Design review of a minibinder against an autophagy-related protein

The target is an autophagy-related protein from Pentapetalae.

Target sequence: MSSGGMAKSYFKQEHDLEKRRAEAARIREKYPDRIPVIVEKAERSDIPNIDKKKYLVPADLTVGQFVYVIRKRIKLSAEKAIFIFVDNVLPPTGAIMSAIYEEKKDEDGFLYVTYSGENTFGSHIPV

Starting binder sequence: MSLEERLEEFKKKLEEYLEEMRELAKKEGRKAISEAIASGAELLLSQQEDDDSPEFEKFSNEAFEEFQKFKRRMEEIAEELQ

This is the structural model for those sequences.
Amino acid sequence: MSSGGMAKSYFKQEHDLEKRRAEAARIREKYPDRIPVIVEKAERSDIPNIDKKKYLVPADLTVGQFVYVIRKRIKLSAEKAIFIFVDNVLPPTGAIMSAIYEEKKDEDGFLYVTYSGENTFGSHIPV
Amino acid sequence: MSLEERLEEFKKKLEEYLEEMRELAKKEGRKAISEAIASGAELLLSQQEDDDSPEFEKFSNEAFEEFQKFKRRMEEIAEELQ
């Protein structure tokens, strides 16, 4: 295994670029006050799976509020930690989701969010 | 369940969140408000489907509007708490 494998997305594997781009554009045109977000579990994390990966998120939610949404969707117990990553970086919890979207959206127009039970930045990469 | 019934259930649930969080907001302030907003957002997102019908689009927009009213009301409560 290599650290490069952490960039994979199941949504990208399941749908070609042209279809993803068309879908994100359609969502943004039809629902300009919502952002299209793909949520996936980090491959090596022992945290519960999410049952749905595509969400139209209110543009004015904070990152912290969205983390809470993910917690509820995966039914994570209150004592367990969760972290989200965009481009393998933890976004600030006070940041507005639309600002993250404009800065970090993929070429296909979706924002890709990975969640993990661990802060994976430098912590648990196998040697 | 019809989309109209789903919308009414969604609205009722948001009203329940508002009522439940009123007591917590008095004790826990702005943190409780933010958590209530996130709970409403989770409920909103749980209503989403891959359905392109005009009926579902109308439902989606109406549910979003109700969530935004709820969010505004919660934010007004936070402003009153100082």

All structures and outcomes described here are a model's predictions, plausible but not verified by measurement.

Step 1. The binder changes R22E, E49W and D52S are together predicted to be damaging relative to the starting design, which stays the parent. In the binder's loop, W49 reaches target I27, K54 and Y55, where E49 only grazed target K52. However, S52 gives up the salt bridge to target R26, and binder D50 loses its own to target K54. Position 22, in helix 1, has no steady contact either way. The added aromatic surface may not repay the disturbance to the loop's charge pairs.

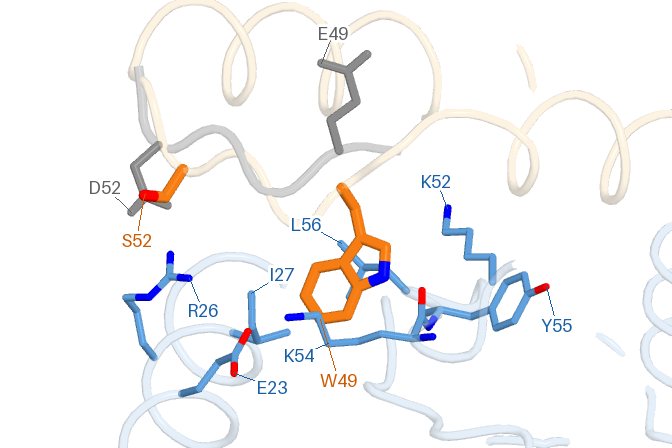
E49W and D52S, with old side chains in gray, new ones in orange and target residues, including R26, I27, K54 and Y55, in blue. Dashes in these pictures mark polar contacts in a single prediction; the text goes by what most predictions agree on, which may be fewer bonds.

Step 2. Combining E42M, N61D and F64V is predicted to be severely damaging. In helix 2, M42 still lies against target V69 and K72 but cannot keep the salt bridge to R73. In helix 3, D61 turns a hydrogen bond with target R34 into a salt bridge, while the smaller V64 touches R34 but no longer reaches target D33 or P58. Either loss could outweigh the new charge pair.

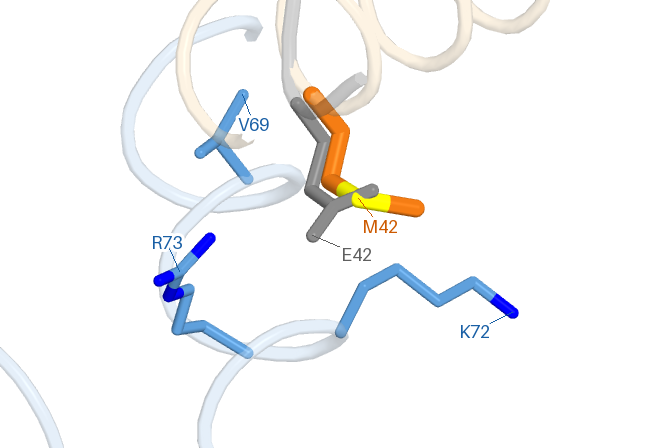
E42M beside target V69, K72 and R73.

Step 3. E49L with F64D is predicted to be damaging. Binder L49 finds no steady partner. D64 forms a salt bridge with target R34 but leaves target D33 and P58, and the bonds from binder N61 to target R34 and binder D50 to target K54 disappear. Despite some new packing elsewhere, a charge seems a poor substitute for the phenyl ring.

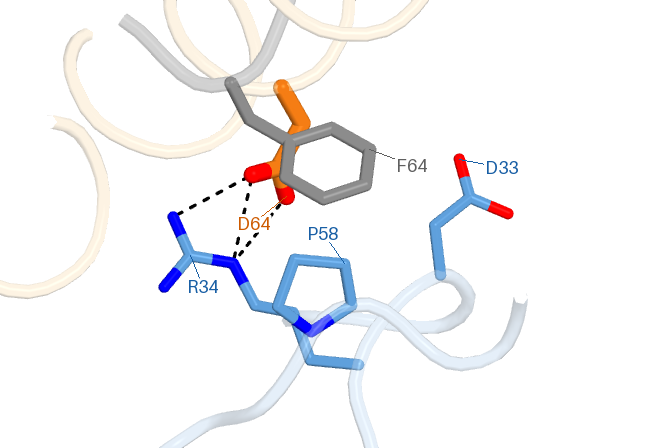
F64D with target D33, R34 and P58.

Step 4. On its own, A38G is predicted to be advantageous, and this variant becomes the parent. The alanine in helix 2 rested against target Q65 and Y68, whereas glycine only skims these residues and V69. Binder F67 also gains contact with target L61. Glycine usually costs helix stability, but removing the methyl group here may let the binder settle better against the target's helix.

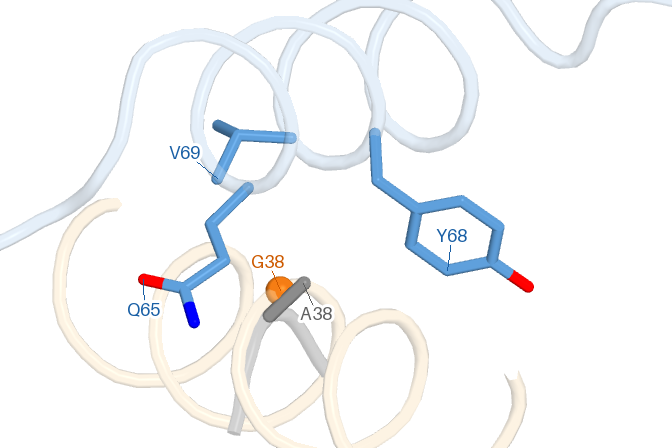
A38G opposite target Q65, Y68 and V69.

Step 5. S46R, Q48W and F67W come together, and the prediction is that they are damaging. Binder R46 brings a positive charge close to target R73. W48 keeps the backbone hydrogen bond to target K52 and spreads over I27, K54 and L56, but loses glutamine's hydrogen bond to the L56 backbone. W67 covers target P58 and L61 as phenylalanine did. Repulsion and the missing bond are both plausible causes.

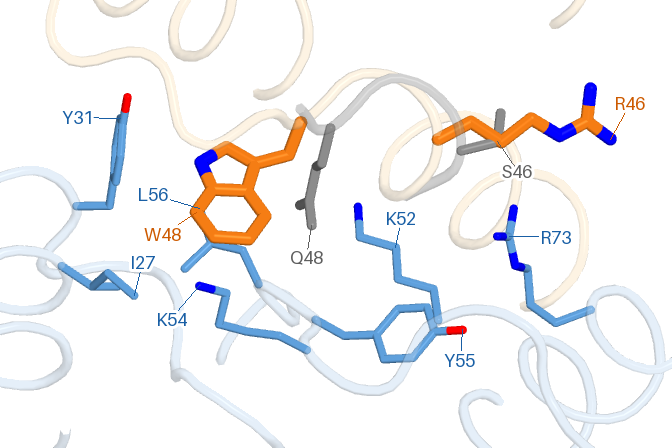
Q48W and S46R among target residues including I27, K52, K54, L56 and R73.

Step 6. The set G38F, F64N and Q68N is predicted to be strongly damaging. F38 puts a bulky ring against target Q65 and Y68, and helix 2 contacts rearrange, with binder E35 leaving target Y68 and binder A41 leaving target L61. N64 hydrogen-bonds to target D33 but loses P58, while binder position 68 stays peripheral. Crowding at 38 and lost nonpolar cover at 64 may both contribute.

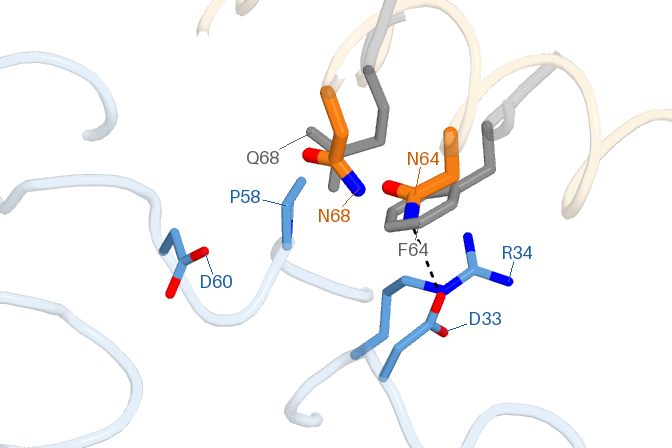
F64N and Q68N near target D33, R34, P58 and D60.

Step 7. N61F is predicted to be tolerated, with no clear gain, so the parent is kept. The ring trades asparagine's hydrogen bond to target R34 for contact with target Y31. Binder E57 comes off Y31, and binder S60 picks up a hydrogen bond to R34. These exchanges appear to cancel.

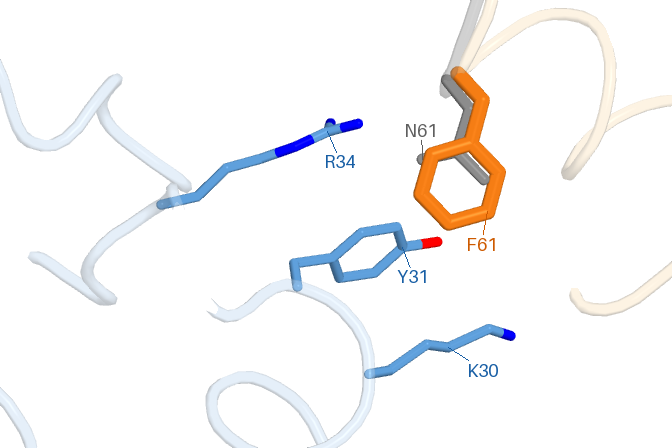
N61F alongside target K30, Y31 and R34.

Step 8. Together, G38A, Q48E and S60Y are predicted to be highly damaging. A38 again meets target Q65 and Y68. E48 keeps the bond to the target L56 backbone and forms a salt bridge with target K52, but binder D50 and D52 lose theirs to target K54 and R26. Y60 makes only glancing contact. Step 4 suggests that the restored methyl group accounts for part of the cost, and the altered loop may add to it.

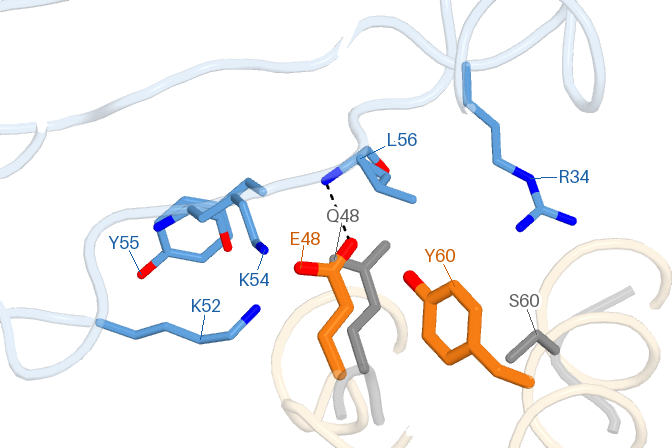
Q48E and S60Y with target R34, K52, K54, Y55 and L56.

Step 9. L24R paired with D52W is predicted to be advantageous, and both pass into the new parent. W52 replaces the salt bridge to target R26 with broad contact across target R26, I27, K30 and Y31, whose aliphatic and aromatic surfaces can suit an indole ring. Position 24, in helix 1, has no steady target contact before or after. The tryptophan is the visible difference, but an indirect effect of R24 cannot be excluded.

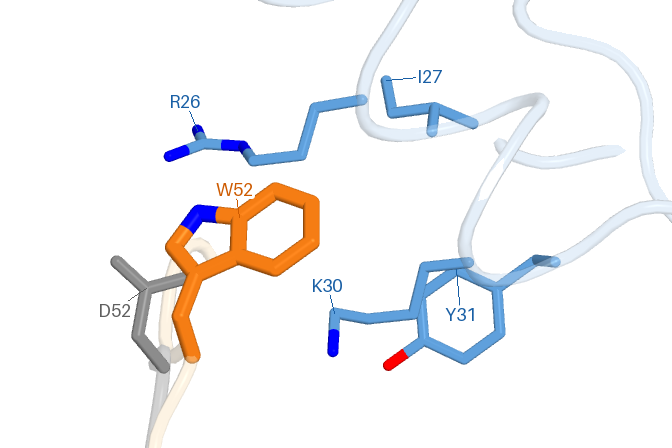
D52W beside target R26, I27, K30 and Y31.

Step 10. The charge reversal E15K is predicted to be neutral and is not carried forward. Neither side chain at this helix 1 position engages the target, which probably explains the indifference.

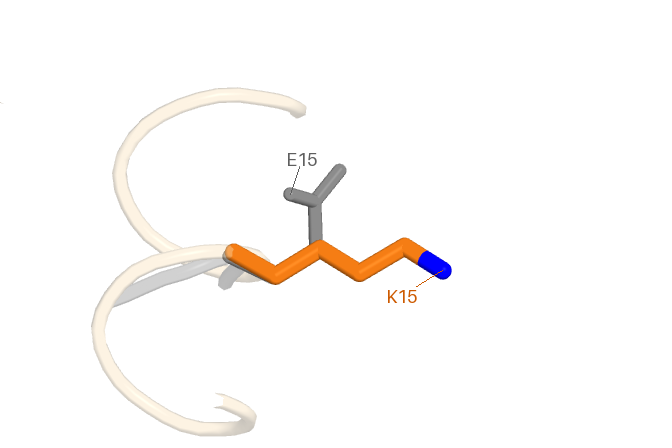
E15K, with no target residue near enough to be drawn.

Step 11. For G38Q, S39D and Q48W, the predicted effect is severely damaging. Q38 leans on target Y68, while binder E35, I37 and E42 lose their packing against target Y68, Q65 and R73, respectively. D39 stays marginal. W48 lies along target K54 and Y55 and bonds to the K54 backbone instead of that of L56. As in step 6, a side chain at 38 seems to unsettle helix 2, though its share is not isolated.

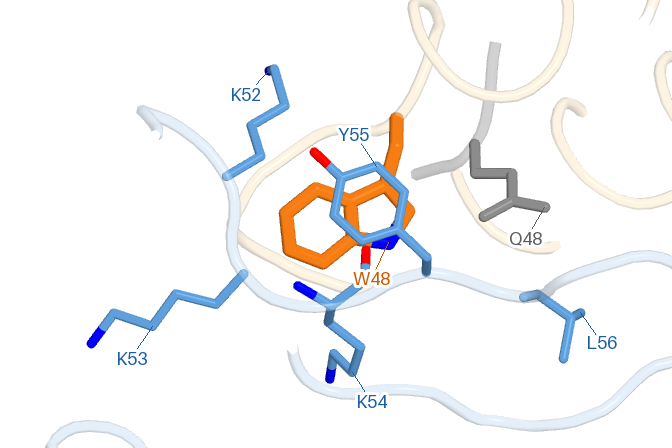
Q48W along target residues K52 to L56.

Step 12. S39T and A41G are jointly predicted to be damaging. T39 gains contact with target K72, but G41 loses alanine's contact with target L61, and binder D50 no longer pairs with target K54. The methyl group at 41 may fill useful space, so the benefit of glycine at 38 need not extend along the helix.

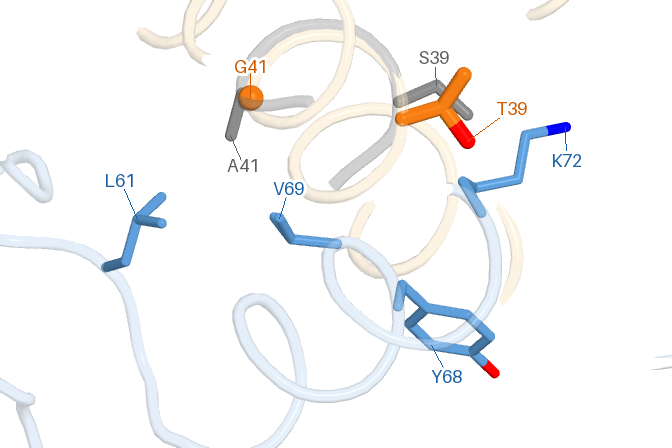
A41G and S39T opposite target L61, Y68, V69 and K72.

Step 13. E35Q is predicted to be tolerated without improving on the parent, which stays. Glutamine rests on target Y68 just as glutamate does, suggesting that this helix 2 contact depends more on shape than on charge.

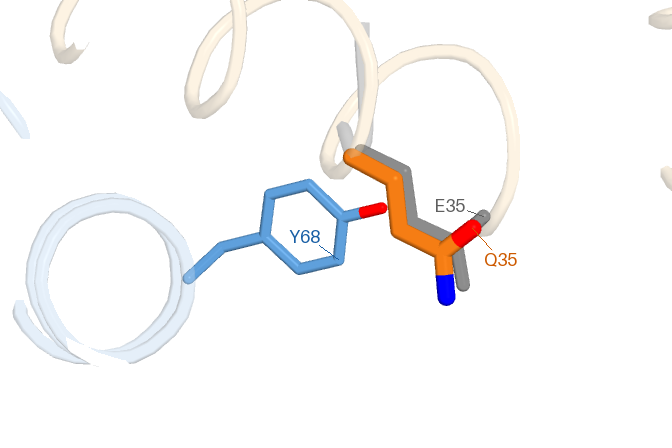
E35Q next to target Y68.

Step 14. Making S60E and F64W together is predicted to be strongly damaging. W64 retains contact with target D33, R34 and P58 and adds a hydrogen bond to D33, while E60 only brushes R34. Elsewhere, binder L44 leaves target P58, and binder L45 and Q48 lose backbone hydrogen bonds to target K52. The larger ring may push neighbouring parts of the binder out of place, although E60 could share responsibility.

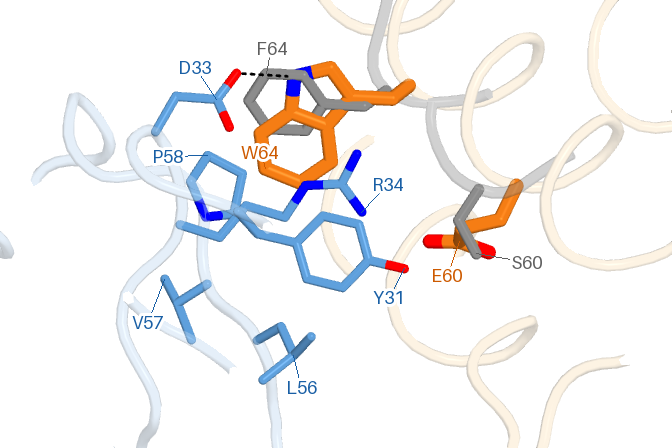
F64W and S60E with target residues including Y31, D33, R34 and P58.

Step 15. N61V, F64K and K71H in combination are predicted to be severely damaging. In the parent, these helix 3 positions supply a hydrogen bond to target R34, aromatic cover for target D33, R34 and P58, and a salt bridge to target D60. The variant cannot be placed reliably on the target, so its contacts are unknown. Altering so much of one helix face plausibly removes its anchorage.

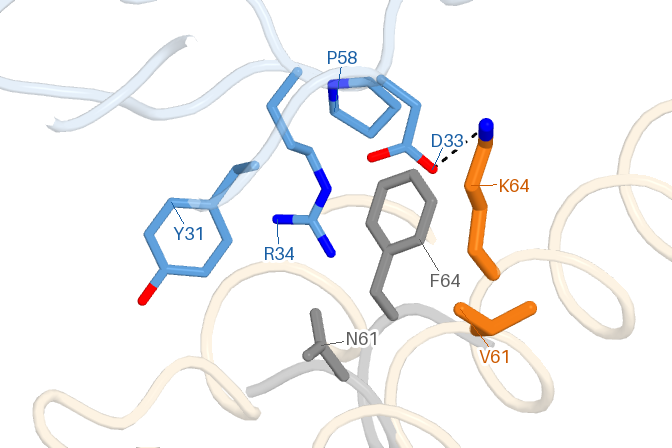
F64K and N61V with target Y31, D33, R34 and P58.

Step 16. The pair E57Q and N61H is predicted to be highly damaging. Q57 loses the salt bridge to target K30 and now hardly reaches K30 or Y31, and H61 lacks the hydrogen bond to target R34. Binder L45 and D50 also lose their bonds to target K52 and K54. Since N61 is replaceable in step 7, the cost may lie in loosening both positions without compensating contact.

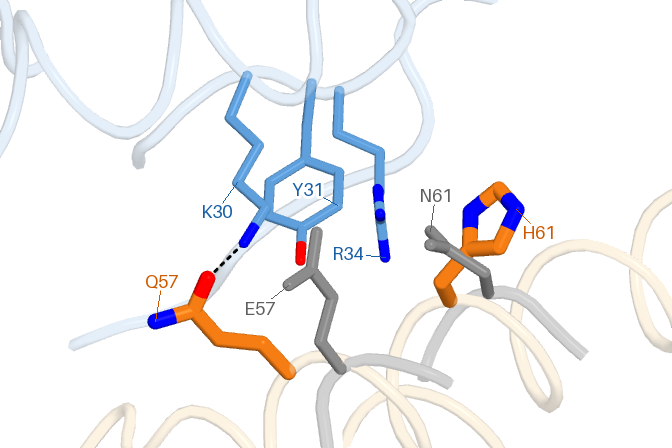
E57Q and N61H near target K30, Y31 and R34.

Step 17. M21G, S34N and W52D are together predicted to be advantageous, and all enter the parent. In helix 2, N34 lies against target Q65 and hydrogen-bonds to it, where the parent's serine made only slight contact. D52 exchanges tryptophan's broad packing for salt bridges to target R26 and K30, as binder E57 loses its bridge to K30. Position 21 has no steady target contact. The closer fit to Q65 is a plausible contributor, but no change is tested alone.

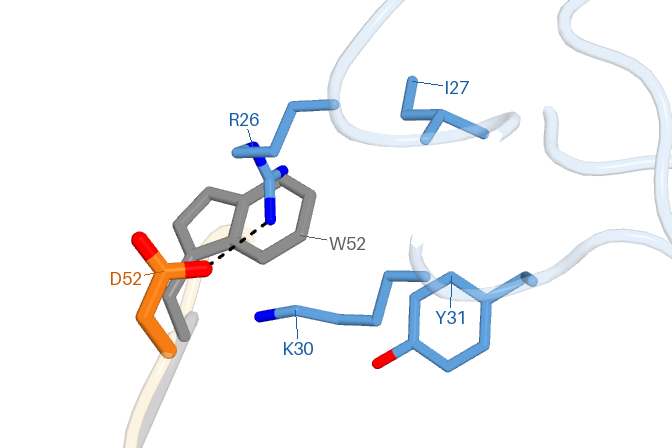
W52D beside target R26, I27, K30 and Y31.

Step 18. D52A is predicted to be tolerated, about level with the parent, and is not adopted. Alanine loses the salt bridges to target R26 and K30, while binder E57 regains its bridge to K30 and leaves target Y31. Binder Q68 also loses a hydrogen bond to target D60. E57 may compensate, and D52's charge pairs appear dispensable in this setting.

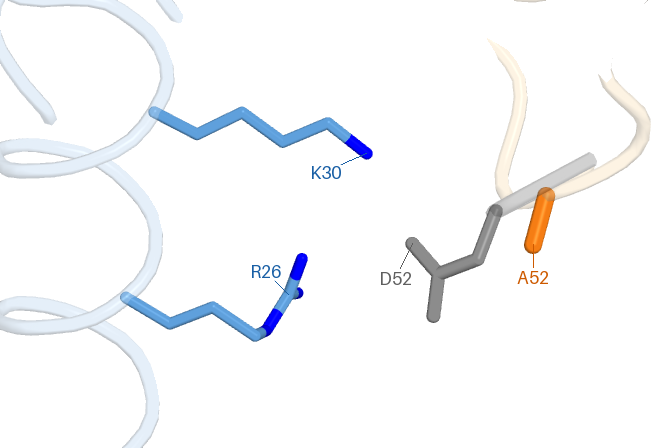
D52A with target R26 and K30.

The best design overall comes from step 17. It differs from the start by M21G, L24R, S34N and A38G, a combination predicted to be strongly advantageous, and its interface is modelled with confidence.

Final binder sequence: MSLEERLEEFKKKLEEYLEEGRERAKKEGRKAINEAIGSGAELLLSQQEDDDSPEFEKFSNEAFEEFQKFKRRMEEIAEELQ

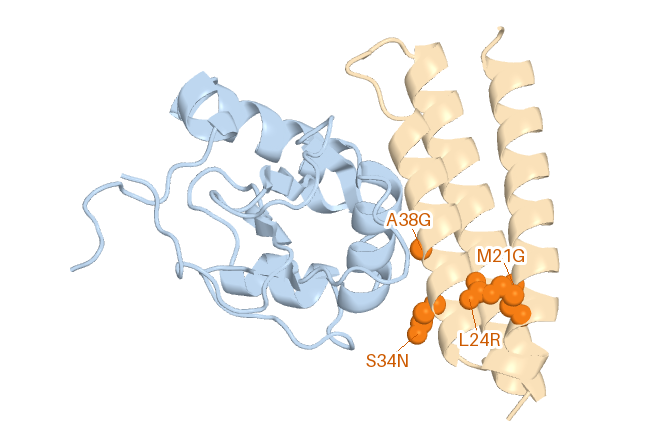
The whole final complex, with the target in pale blue, the binder in pale orange and the side chains that differ from the start as orange spheres.

Against the target helix running from Q65 to R73, the predictions favor a close-fitting binder helix 2. Glycine at 38 is the only change predicted to be advantageous in isolation, and every variant with a larger residue there fares worse than its glycine counterpart. Around it, the best design sets N34 and I37 against target Q65, A41 against target L61, and an acidic E42 against target R73. Glutamate or glutamine serves at 35, while nonpolar L44 and L45 cover target P58, Y55 and V57.

In helix 3, the predictions favor phenylalanine at 64, over target D33, R34 and P58. Every variant that replaces it, whether with a smaller, polar, charged or larger residue, is predicted to be damaging, though each includes other changes. Support comes from aromatic F67 on target P58 and L61, Q68 and basic K71 on target D60, and acidic E57 near target K30 and Y31. Position 61 accepts asparagine or phenylalanine.

In the binder's loop, the preferred pattern is glutamine at 48, bonded to the target L56 backbone, and aspartate at 50, paired with target K54. Position 52 is permissive. The predictions argue against bulk at 38, tryptophan at 48, glycine at 41 and positive charge beside target R73, with the caution that most of this evidence comes from combined changes.